A proline set between a glutamate and a phenylalanine marked an acid-rich site on the target, a bacterial Phage-Barnase-EndoU-ColicinE5/D-RelE like nuclease 2 domain-containing protein. The binder was an antibody Fv.

Target sequence: MKTERNILKMKKWTVQDRYGNMIYMTEERWNHILESRPELEPFLDEFLETIRTGRRRQDALIPNEYRYYKQFDELLPDNNHLVTVVIFKTRVDDAGNYVRNNFVVTGWAKSIILKR

Starting design: VH: EVQLQESGPSLVKPSQTLSLTCSVTGDSVTVLRRSWIRKFPGNKLEYMGYINLFGDTYYHPSLKSRISITRDTSKNQYYLQLNSVTTEDTATYYCARGKGFYWGQGTSVTVSS VL: DIVLTQSPATLSVTPGDSVSLSCRASQSVLKLLHWYQQKSHESPRLLIKYAKYLESGIPSRFSGSGSGTDFTLSINSVETEDFGMYFCQQLMNGLYTFGGGTKLEIK

Structure prediction before any mutation:
Amino acid sequence: MKTERNILKMKKWTVQDRYGNMIYMTEERWNHILESRPELEPFLDEFLETIRTGRRRQDALIPNEYRYYKQFDELLPDNNHLVTVVIFKTRVDDAGNYVRNNFVVTGWAKSIILKR
Amino acid sequence: EVQLQESGPSLVKPSQTLSLTCSVTGDSVTVLRRSWIRKFPGNKLEYMGYINLFGDTYYHPSLKSRISITRDTSKNQYYLQLNSVTTEDTATYYCARGKGFYWGQGTSVTVSS
Amino acid sequence: DIVLTQSPATLSVTPGDSVSLSCRASQSVLKLLHWYQQKSHESPRLLIKYAKYLESGIPSRFSGSGSGTDFTLSINSVETEDFGMYFCQQLMNGLYTFGGGTKLEIK
Repeated sequence: MKTERNILKMKKWTVQDRYGNMIYMTEERWNHILESRPELEPFLDEFLETIRTGRRRQDALIPNEYRYYKQFDELLPDNNHLVTVVIFKTRVDDAGNYVRNNFVVTGWAKSIILKR
Repeated sequence: EVQLQESGPSLVKPSQTLSLTCSVTGDSVTVLRRSWIRKFPGNKLEYMGYINLFGDTYYHPSLKSRISITRDTSKNQYYLQLNSVTTEDTATYYCARGKGFYWGQGTSVTVSS
Repeated sequence: DIVLTQSPATLSVTPGDSVSLSCRASQSVLKLLHWYQQKSHESPRLLIKYAKYLESGIPSRFSGSGSGTDFTLSINSVETEDFGMYFCQQLMNGLYTFGGGTKLEIK
């Protein structure tokens, strides 16, 4: 059985977004996020859920970069969304085949004004 | 609206396995972590553990050899199994969503001969 | 393990009094601390999230303060419905431990 400590020691977490893409986040990238924003430590599940069910927007300047957004009721005060940045790439495997290589770069909590 | 309801036996004999069910309505059991928390006589609370959206589990170290948390996504339920119970396991057991924001009603379990 | 120590264990007060309840952590939990109320035969009710933010539907006589290791829940002018148990909970790591509680009782 895995524990919270074991989950944090895993090489990566992989989720499928609502568009069918497989996207992973390494423990190193999660620790990078926490170095800047240690208060996000309790929100790993929400961060992964943002990729799984959140909406995404393509970056205006970097065509293979997407930002995923999801609203949560249980975030830090003054924040109502998580944002996760994903890079969509291709790599060549040992057999010479192109395979997908989609990964989390960074993320943060954000306040988005809800329209009335 | 999210709702959680505990069910299971109210009396269990020492050395037996305590098995409880949490029935979830209003969202999927795979959305965020699902927890078990218990309150002892004397009003002490213990966070027992959770199962996350991937099916991975985390358990309180004092329970690690005896506890199992599982789920059945087709029934939208998750479960607590606590092996080799003693009278020290007498408590009110709660299921909870996330880190404890939504709690079930609780179910009282007595461990006695 | 992060240990939360609540004091006092019991507070006896008359309705109308103002009170403060303490929660101290064995190491910093930043502002990742919640306060709950639990009345007899009820589930815990979230009062204050993230040290100081009042949960929706909770009366404004409740307030929270603190960060790091020292946290306070304050009740301005206690009402009869406020008697019961009060717990703090830390969210800094996956254990999500609770304090031992403070009983607020009449007289």

All structures and outcomes were computed by a predictive model rather than measured. Numbering ran sequentially along each chain, not by an antibody scheme, and residues given no chain label belong to the target. Each candidate was built on and compared with the template, the best design up to that point.

## Candidate 1

Heavy-chain Val31Thr and Tyr58Leu, with light-chain Asn93Gly, raised the predicted affinity. Heavy-chain Val31 had grazed target Arg52, and the threonine grazed Glu49 as well, a charged setting that may suit a hydroxyl. Heavy-chain position 58 made no steady contact in either form, and light-chain position 93 lost a faint contact with Glu41. Elsewhere, heavy-chain Tyr102 gained a hydrogen bond to Asp73. No substitution could be credited alone, and all three entered the template.

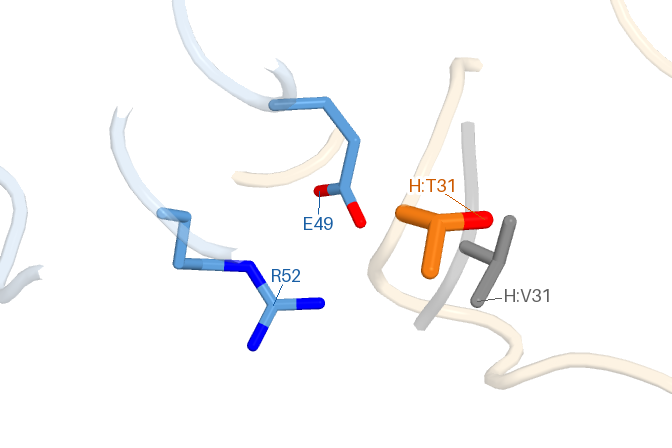
Heavy-chain Val31Thr beside target Glu49 and Arg52, with the old side chain gray, the new one orange and target residues blue. Here and below, any dashes link polar atoms that lie close in one sampled model; some don't hold up in repeat predictions, and the text doesn't count them.

## Candidate 2

Heavy-chain Leu32Gly was predicted to be harmless, though no improvement. The leucine had rested against helical Asp45 and Glu46, whereas glycine only brushed Asp45, and heavy-chain Arg33 lost its backbone hydrogen bond to that aspartate. These contacts apparently mattered little. The template kept its leucine.

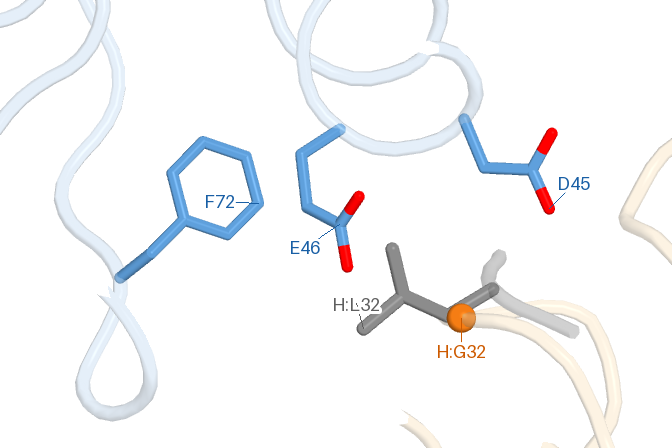
Heavy-chain Leu32Gly with target Asp45, Glu46 and Phe72.

## Candidate 3

With light-chain Leu30Tyr and Lys31Gly, the design was predicted to bind more tightly. The tyrosine lay against Pro38, as the leucine had, and neither lysine nor glycine held a steady contact. The backbone of light-chain Gly93 gained a hydrogen bond to Glu41. Aromatic rings pair well with proline, and glycine may have let the loop adjust, but their effects were not separated. Both were carried forward.

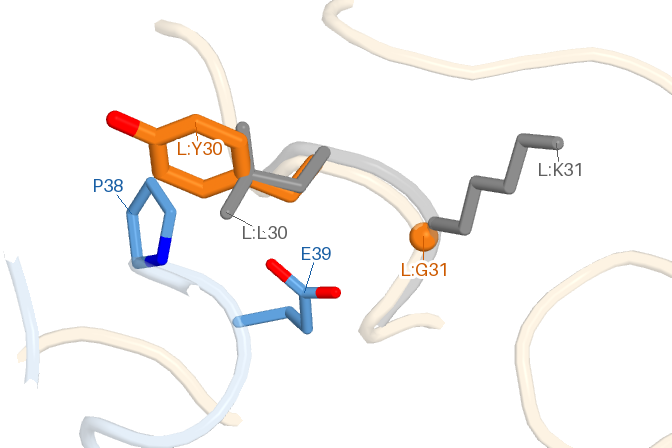
Light-chain Leu30Tyr and Lys31Gly near target Pro38 and Glu39.

## Candidate 4

The pairing of heavy-chain Gly98Ser and Tyr102Phe was computed to be unfavorable. Serine exchanged the glycine's marginal contact with Glu74 for a hydrogen bond to Glu46. Phenylalanine stayed against Glu74 but lost the tyrosine's packing and hydrogen bond with Asp73. The salt bridge from heavy-chain Arg97 to Asp73 and the bond from light-chain Gly93 to Glu41 also disappeared. These losses plausibly outweighed the new bond, and the pair was dropped.

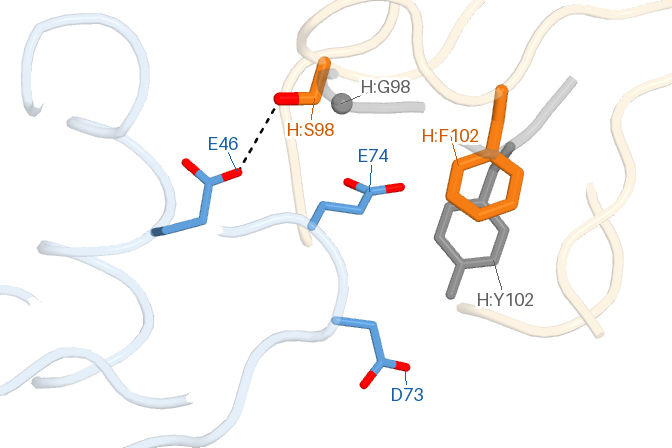
Heavy-chain Gly98Ser and Tyr102Phe with target Glu46, Asp73 and Glu74.

## Candidate 5

Light-chain Tyr96Arg lowered the predicted affinity and was not kept. Both side chains only skimmed Pro42, while light-chain Gly93 lost its bond to Glu41. The contacts explained little, but the added positive charge found no salt bridge even on this acidic surface.

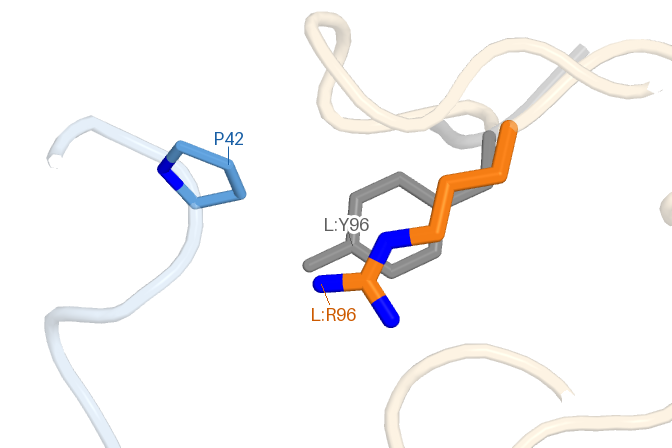
Light-chain Tyr96Arg beside target Pro42.

## Candidate 6

A candidate carrying heavy-chain Arg97Ser and Phe101Tyr and light-chain Leu91Val was predicted to bind far more weakly. In the template, the arginine formed salt bridges with Asp73 and Glu74, the phenylalanine lay against Glu74, and the leucine met Pro42. The candidate could not be placed reliably and was discarded. Removing the charge opposite two carboxylates was a plausible cause, though not an isolated one.

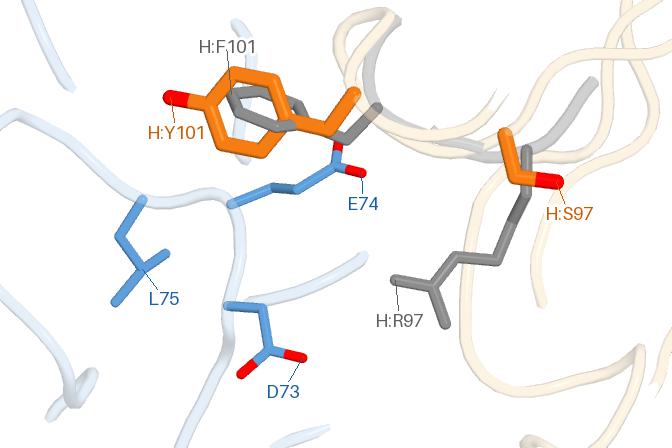
Heavy-chain Arg97Ser and Phe101Tyr with target Asp73, Glu74 and Leu75.

## Candidate 7

Heavy-chain Lys99Asn was predicted to be harmful. Lysine had formed a salt bridge with Glu46, packed along Pro42, Phe43 and Glu74, and hydrogen-bonded to the Pro42 backbone, while its own backbone bonded to Glu74. Asparagine kept only the Pro42 hydrogen bond. The links from heavy-chain Arg97 to Asp73 and light-chain Gly93 to Glu41 also broke. The position appeared to need length and charge, and lysine stayed.

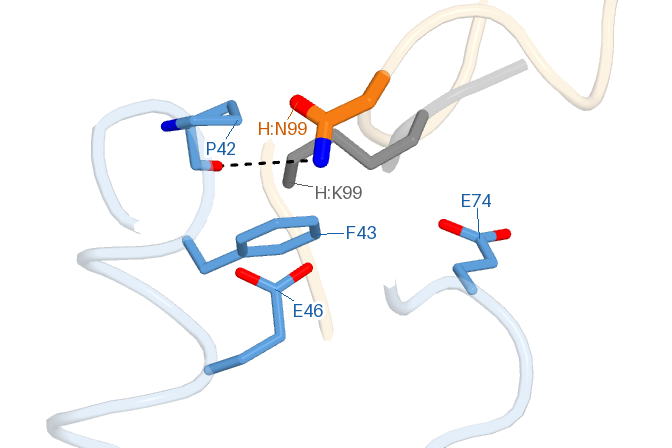
Heavy-chain Lys99Asn among target Pro42, Phe43, Glu46 and Glu74.

## Candidate 8

Heavy-chain Phe54Val was computed to be favorable. The ring had packed against Trp13, Val15 and Leu48, whereas valine only brushed these and Thr14. Its neighbors gained contacts, however: heavy-chain Leu32 and Leu53 reached Glu49, and heavy-chain Asn52 hydrogen-bonded to Asp45. The smaller side chain may have let the loops settle against the target helix, offsetting lost backbone bonds from heavy-chain Arg33 to Asp45 and light-chain Gly93 to Glu41. Valine joined the template.

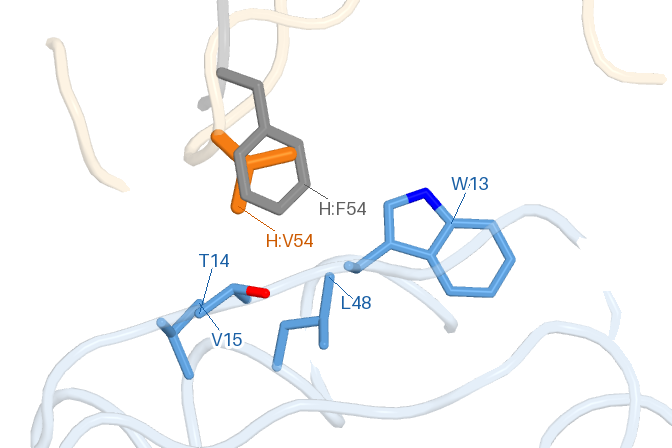
Heavy-chain Phe54Val with target Trp13, Thr14, Val15 and Leu48.

## Candidate 9

After heavy-chain Asn52Lys and light-chain Tyr50Thr and Met92Tyr, predicted affinity was far lower. The asparagine had bonded to Asp45 and the methionine had lain against Glu41. Light-chain Tyr50 had covered Phe43 and the loop from Glu74 to Pro77, bonding to the Glu74 backbone. Threonine could hardly span that largely nonpolar patch, but with no dependable model of the complex, the cause remained uncertain. None was retained.

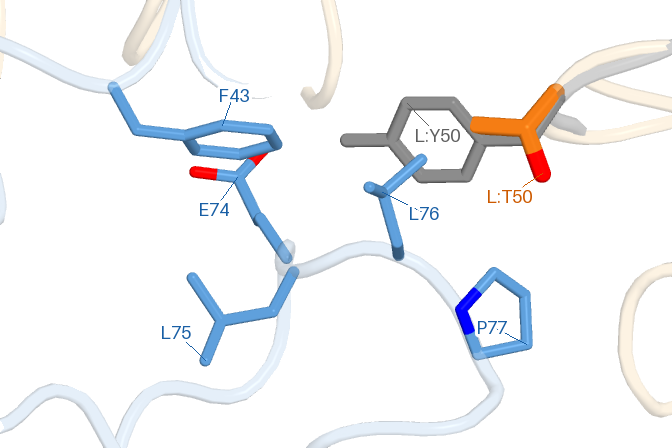
Light-chain Tyr50Thr, laid onto the template's pose, with target Phe43, Glu74, Leu75, Leu76 and Pro77.

## Candidate 10

Heavy-chain Lys99Thr, with light-chain Met92Phe and Tyr96Trp, gave a design predicted to bind more weakly. Threonine kept the Phe43 contact and the backbone bond to Glu74 but lost Glu46 and Pro42. Phenylalanine met Glu41 as methionine had. Light-chain Tyr96 by now packed against Pro42 and bonded to its backbone, whereas tryptophan made no steady contact. Contacts around Asp45 and Glu49 also shifted. A looser hold on Pro42 and Glu46 probably contributed, and the template stood.

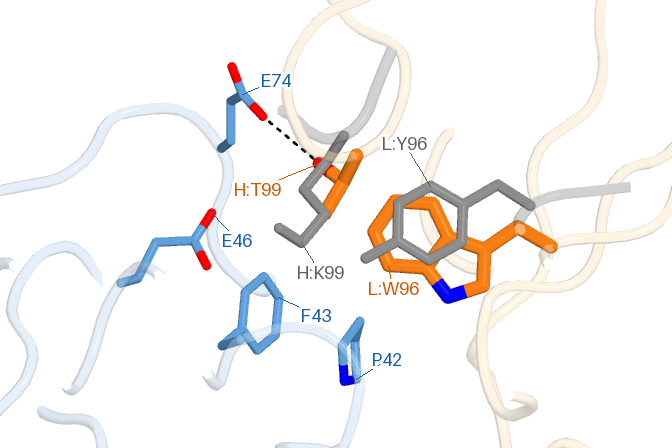
Heavy-chain Lys99Thr and light-chain Tyr96Trp with target Pro42, Phe43, Glu46 and Glu74.

## Candidate 11

Heavy-chain Gly100Leu was predicted to be very harmful. The glycine backbone had hydrogen-bonded to Glu74, but leucine made no stable contact. Heavy-chain Phe101 lost its own backbone bond to Glu74, and heavy-chain Tyr102 its packing against Asp73. A side chain here probably distorted the turn that cradled the glutamate, and glycine remained.

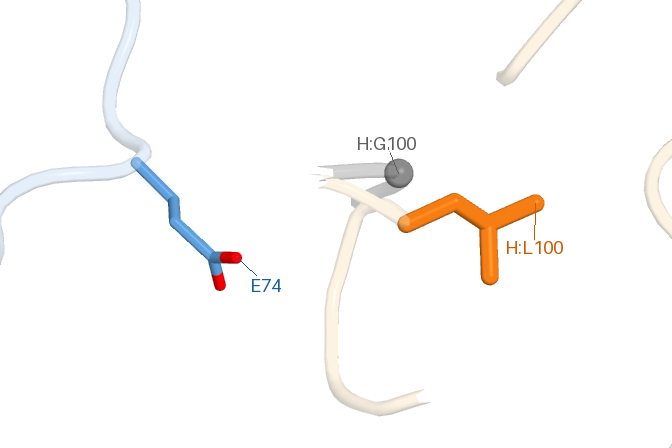
Heavy-chain Gly100Leu beside target Glu74.

## Candidate 12

Together, heavy-chain Leu32Val and Arg33Lys sharply lowered the predicted affinity and were rejected. Valine lost the leucine's contacts with Asp45, Glu46, Glu49 and Phe72. Lysine still touched Asp45 but formed no salt bridge, and other heavy-chain contacts with Glu49, Asp73 and Glu74 fell away. Since glycine had been tolerated in place of the leucine, suspicion fell on the loss of arginine, although that test used an earlier template.

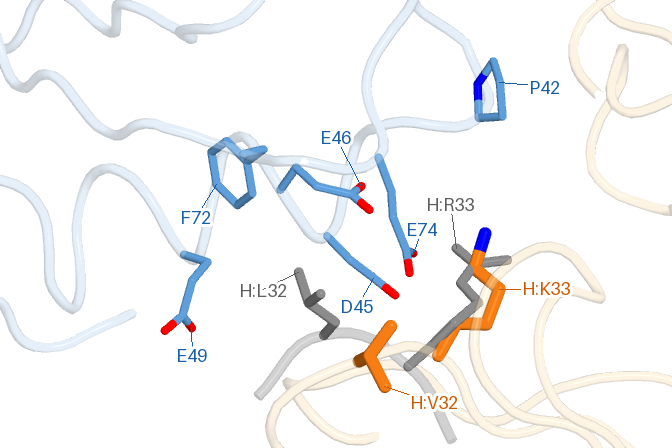
Heavy-chain Leu32Val and Arg33Lys with target Pro42, Asp45, Glu46, Glu49, Phe72 and Glu74.

## Candidate 13

The combination of heavy-chain Thr31Ile and Phe101Ile with light-chain Leu91Tyr was computed to be strongly unfavorable. Heavy-chain Ile31 stayed against Glu49 but lost the threonine's hydrogen bond to Arg52, while heavy-chain Ile101 kept the Glu74 contacts and added Asp73. The new tyrosine only grazed Pro42, where leucine had packed, and light-chain Tyr96 lost its hold on that proline. Crowding there was one possible explanation. Despite some gains elsewhere, including a bond from heavy-chain Thr30 to Arg52, the candidate was set aside.

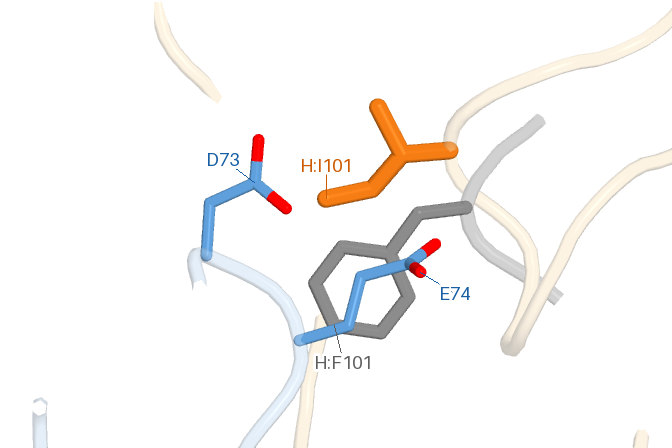
Heavy-chain Phe101Ile with target Asp73 and Glu74.

## Candidate 14

With heavy-chain Leu53Phe and Phe101Leu, predicted affinity was much lower. The new phenylalanine retained Asp45 and Leu48 but traded Glu49 for Val15 and Arg52, and the new leucine preserved the Glu74 contacts. Heavy-chain Leu32 lost Glu49, while Asp45 lost its packing with heavy-chain Arg33 and its bond to heavy-chain Asn52. The ring may have displaced its neighbors from the helix, but neither substitution was tested alone, and neither was kept.

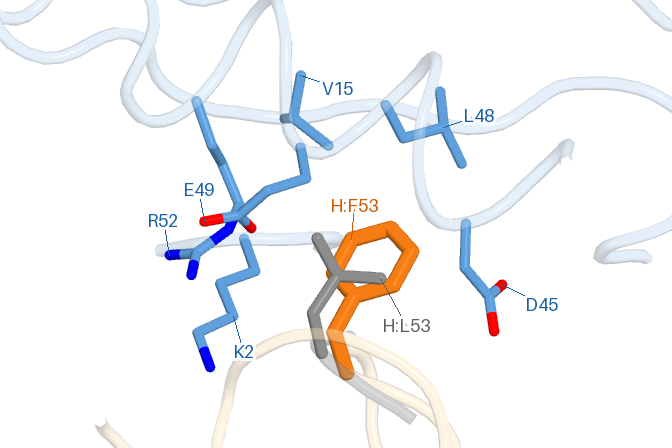
Heavy-chain Leu53Phe with target Lys2, Val15, Asp45, Leu48, Glu49 and Arg52.

## Candidate 15

Heavy-chain Arg33Pro was predicted to be severely harmful. Arginine had packed against Asp45 and formed a salt bridge with it, whereas the proline variant yielded no trustworthy complex. Proline removed the charge and may also have bent the loop. Arginine was retained.

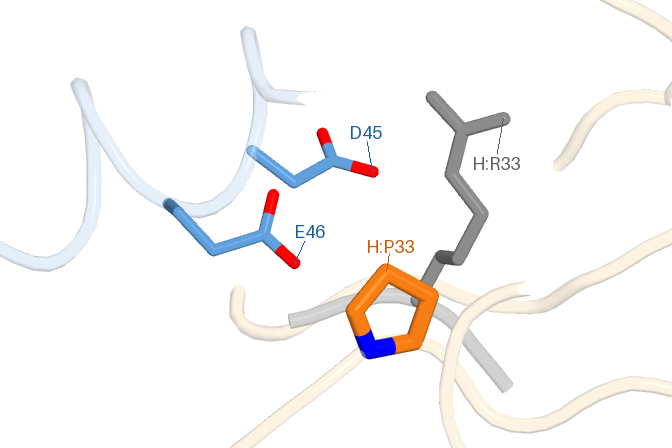
Heavy-chain Arg33Pro near target Asp45 and Glu46.

## Candidate 16

The light-chain Tyr96Glu candidate was predicted to bind much more weakly. Glutamate lost the tyrosine's packing and hydrogen bond at Pro42. Heavy-chain Asn52, Arg97 and Lys99 lost bonds to Asp45, Asp73 and Glu74, respectively, although heavy-chain Arg33 regained its backbone bond to Asp45. Arginine had also fared poorly in place of this tyrosine, so the phenol itself probably mattered, with repulsion from the acidic site perhaps adding to the penalty. The template was unchanged.

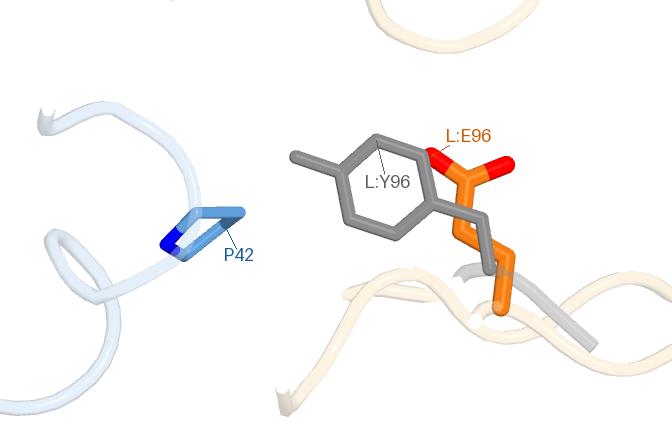
Light-chain Tyr96Glu beside target Pro42.

## The resulting design

Candidate 8 was the best overall, with a confidently modelled interface and a predicted affinity far above that of the start. It carried heavy-chain Val31Thr, Phe54Val and Tyr58Leu, and light-chain Leu30Tyr, Lys31Gly and Asn93Gly.

Final design: VH: EVQLQESGPSLVKPSQTLSLTCSVTGDSVTTLRRSWIRKFPGNKLEYMGYINLVGDTLYHPSLKSRISITRDTSKNQYYLQLNSVTTEDTATYYCARGKGFYWGQGTSVTVSS VL: DIVLTQSPATLSVTPGDSVSLSCRASQSVYGLLHWYQQKSHESPRLLIKYAKYLESGIPSRFSGSGSGTDFTLSINSVETEDFGMYFCQQLMGGLYTFGGGTKLEIK

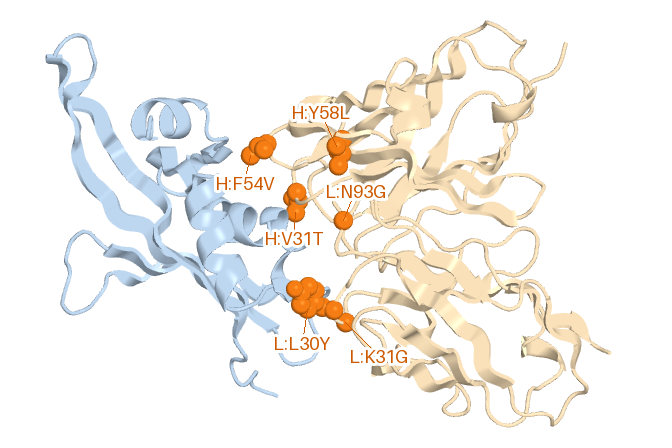
The whole final complex, with the target pale blue, the binder pale orange and side chains that differ from the start as orange spheres.

The predictions favored long, positive side chains placed directly opposite the target's acids: heavy-chain Arg33 at Asp45, heavy-chain Lys99 at Glu46 and, less certainly, heavy-chain Arg97 at Asp73 and Glu74. That acidic loop also suited the backbone of heavy-chain Gly100 and apparently the hydroxyl of heavy-chain Tyr102. Light-chain Tyr96 was preferred at Pro42. Support for light-chain Tyr30 at Pro38, light-chain Leu91 at Pro42 and light-chain Tyr50 over the nonpolar patch came only from combined substitutions. At heavy-chain position 54, compact valine was favored over phenylalanine.

The predictions disfavored shortening the basic side chains, adding bulk at heavy-chain position 100 and placing either charge at light-chain position 96. More tentatively, they argued against aromatic rings at heavy-chain position 53 and light-chain position 91.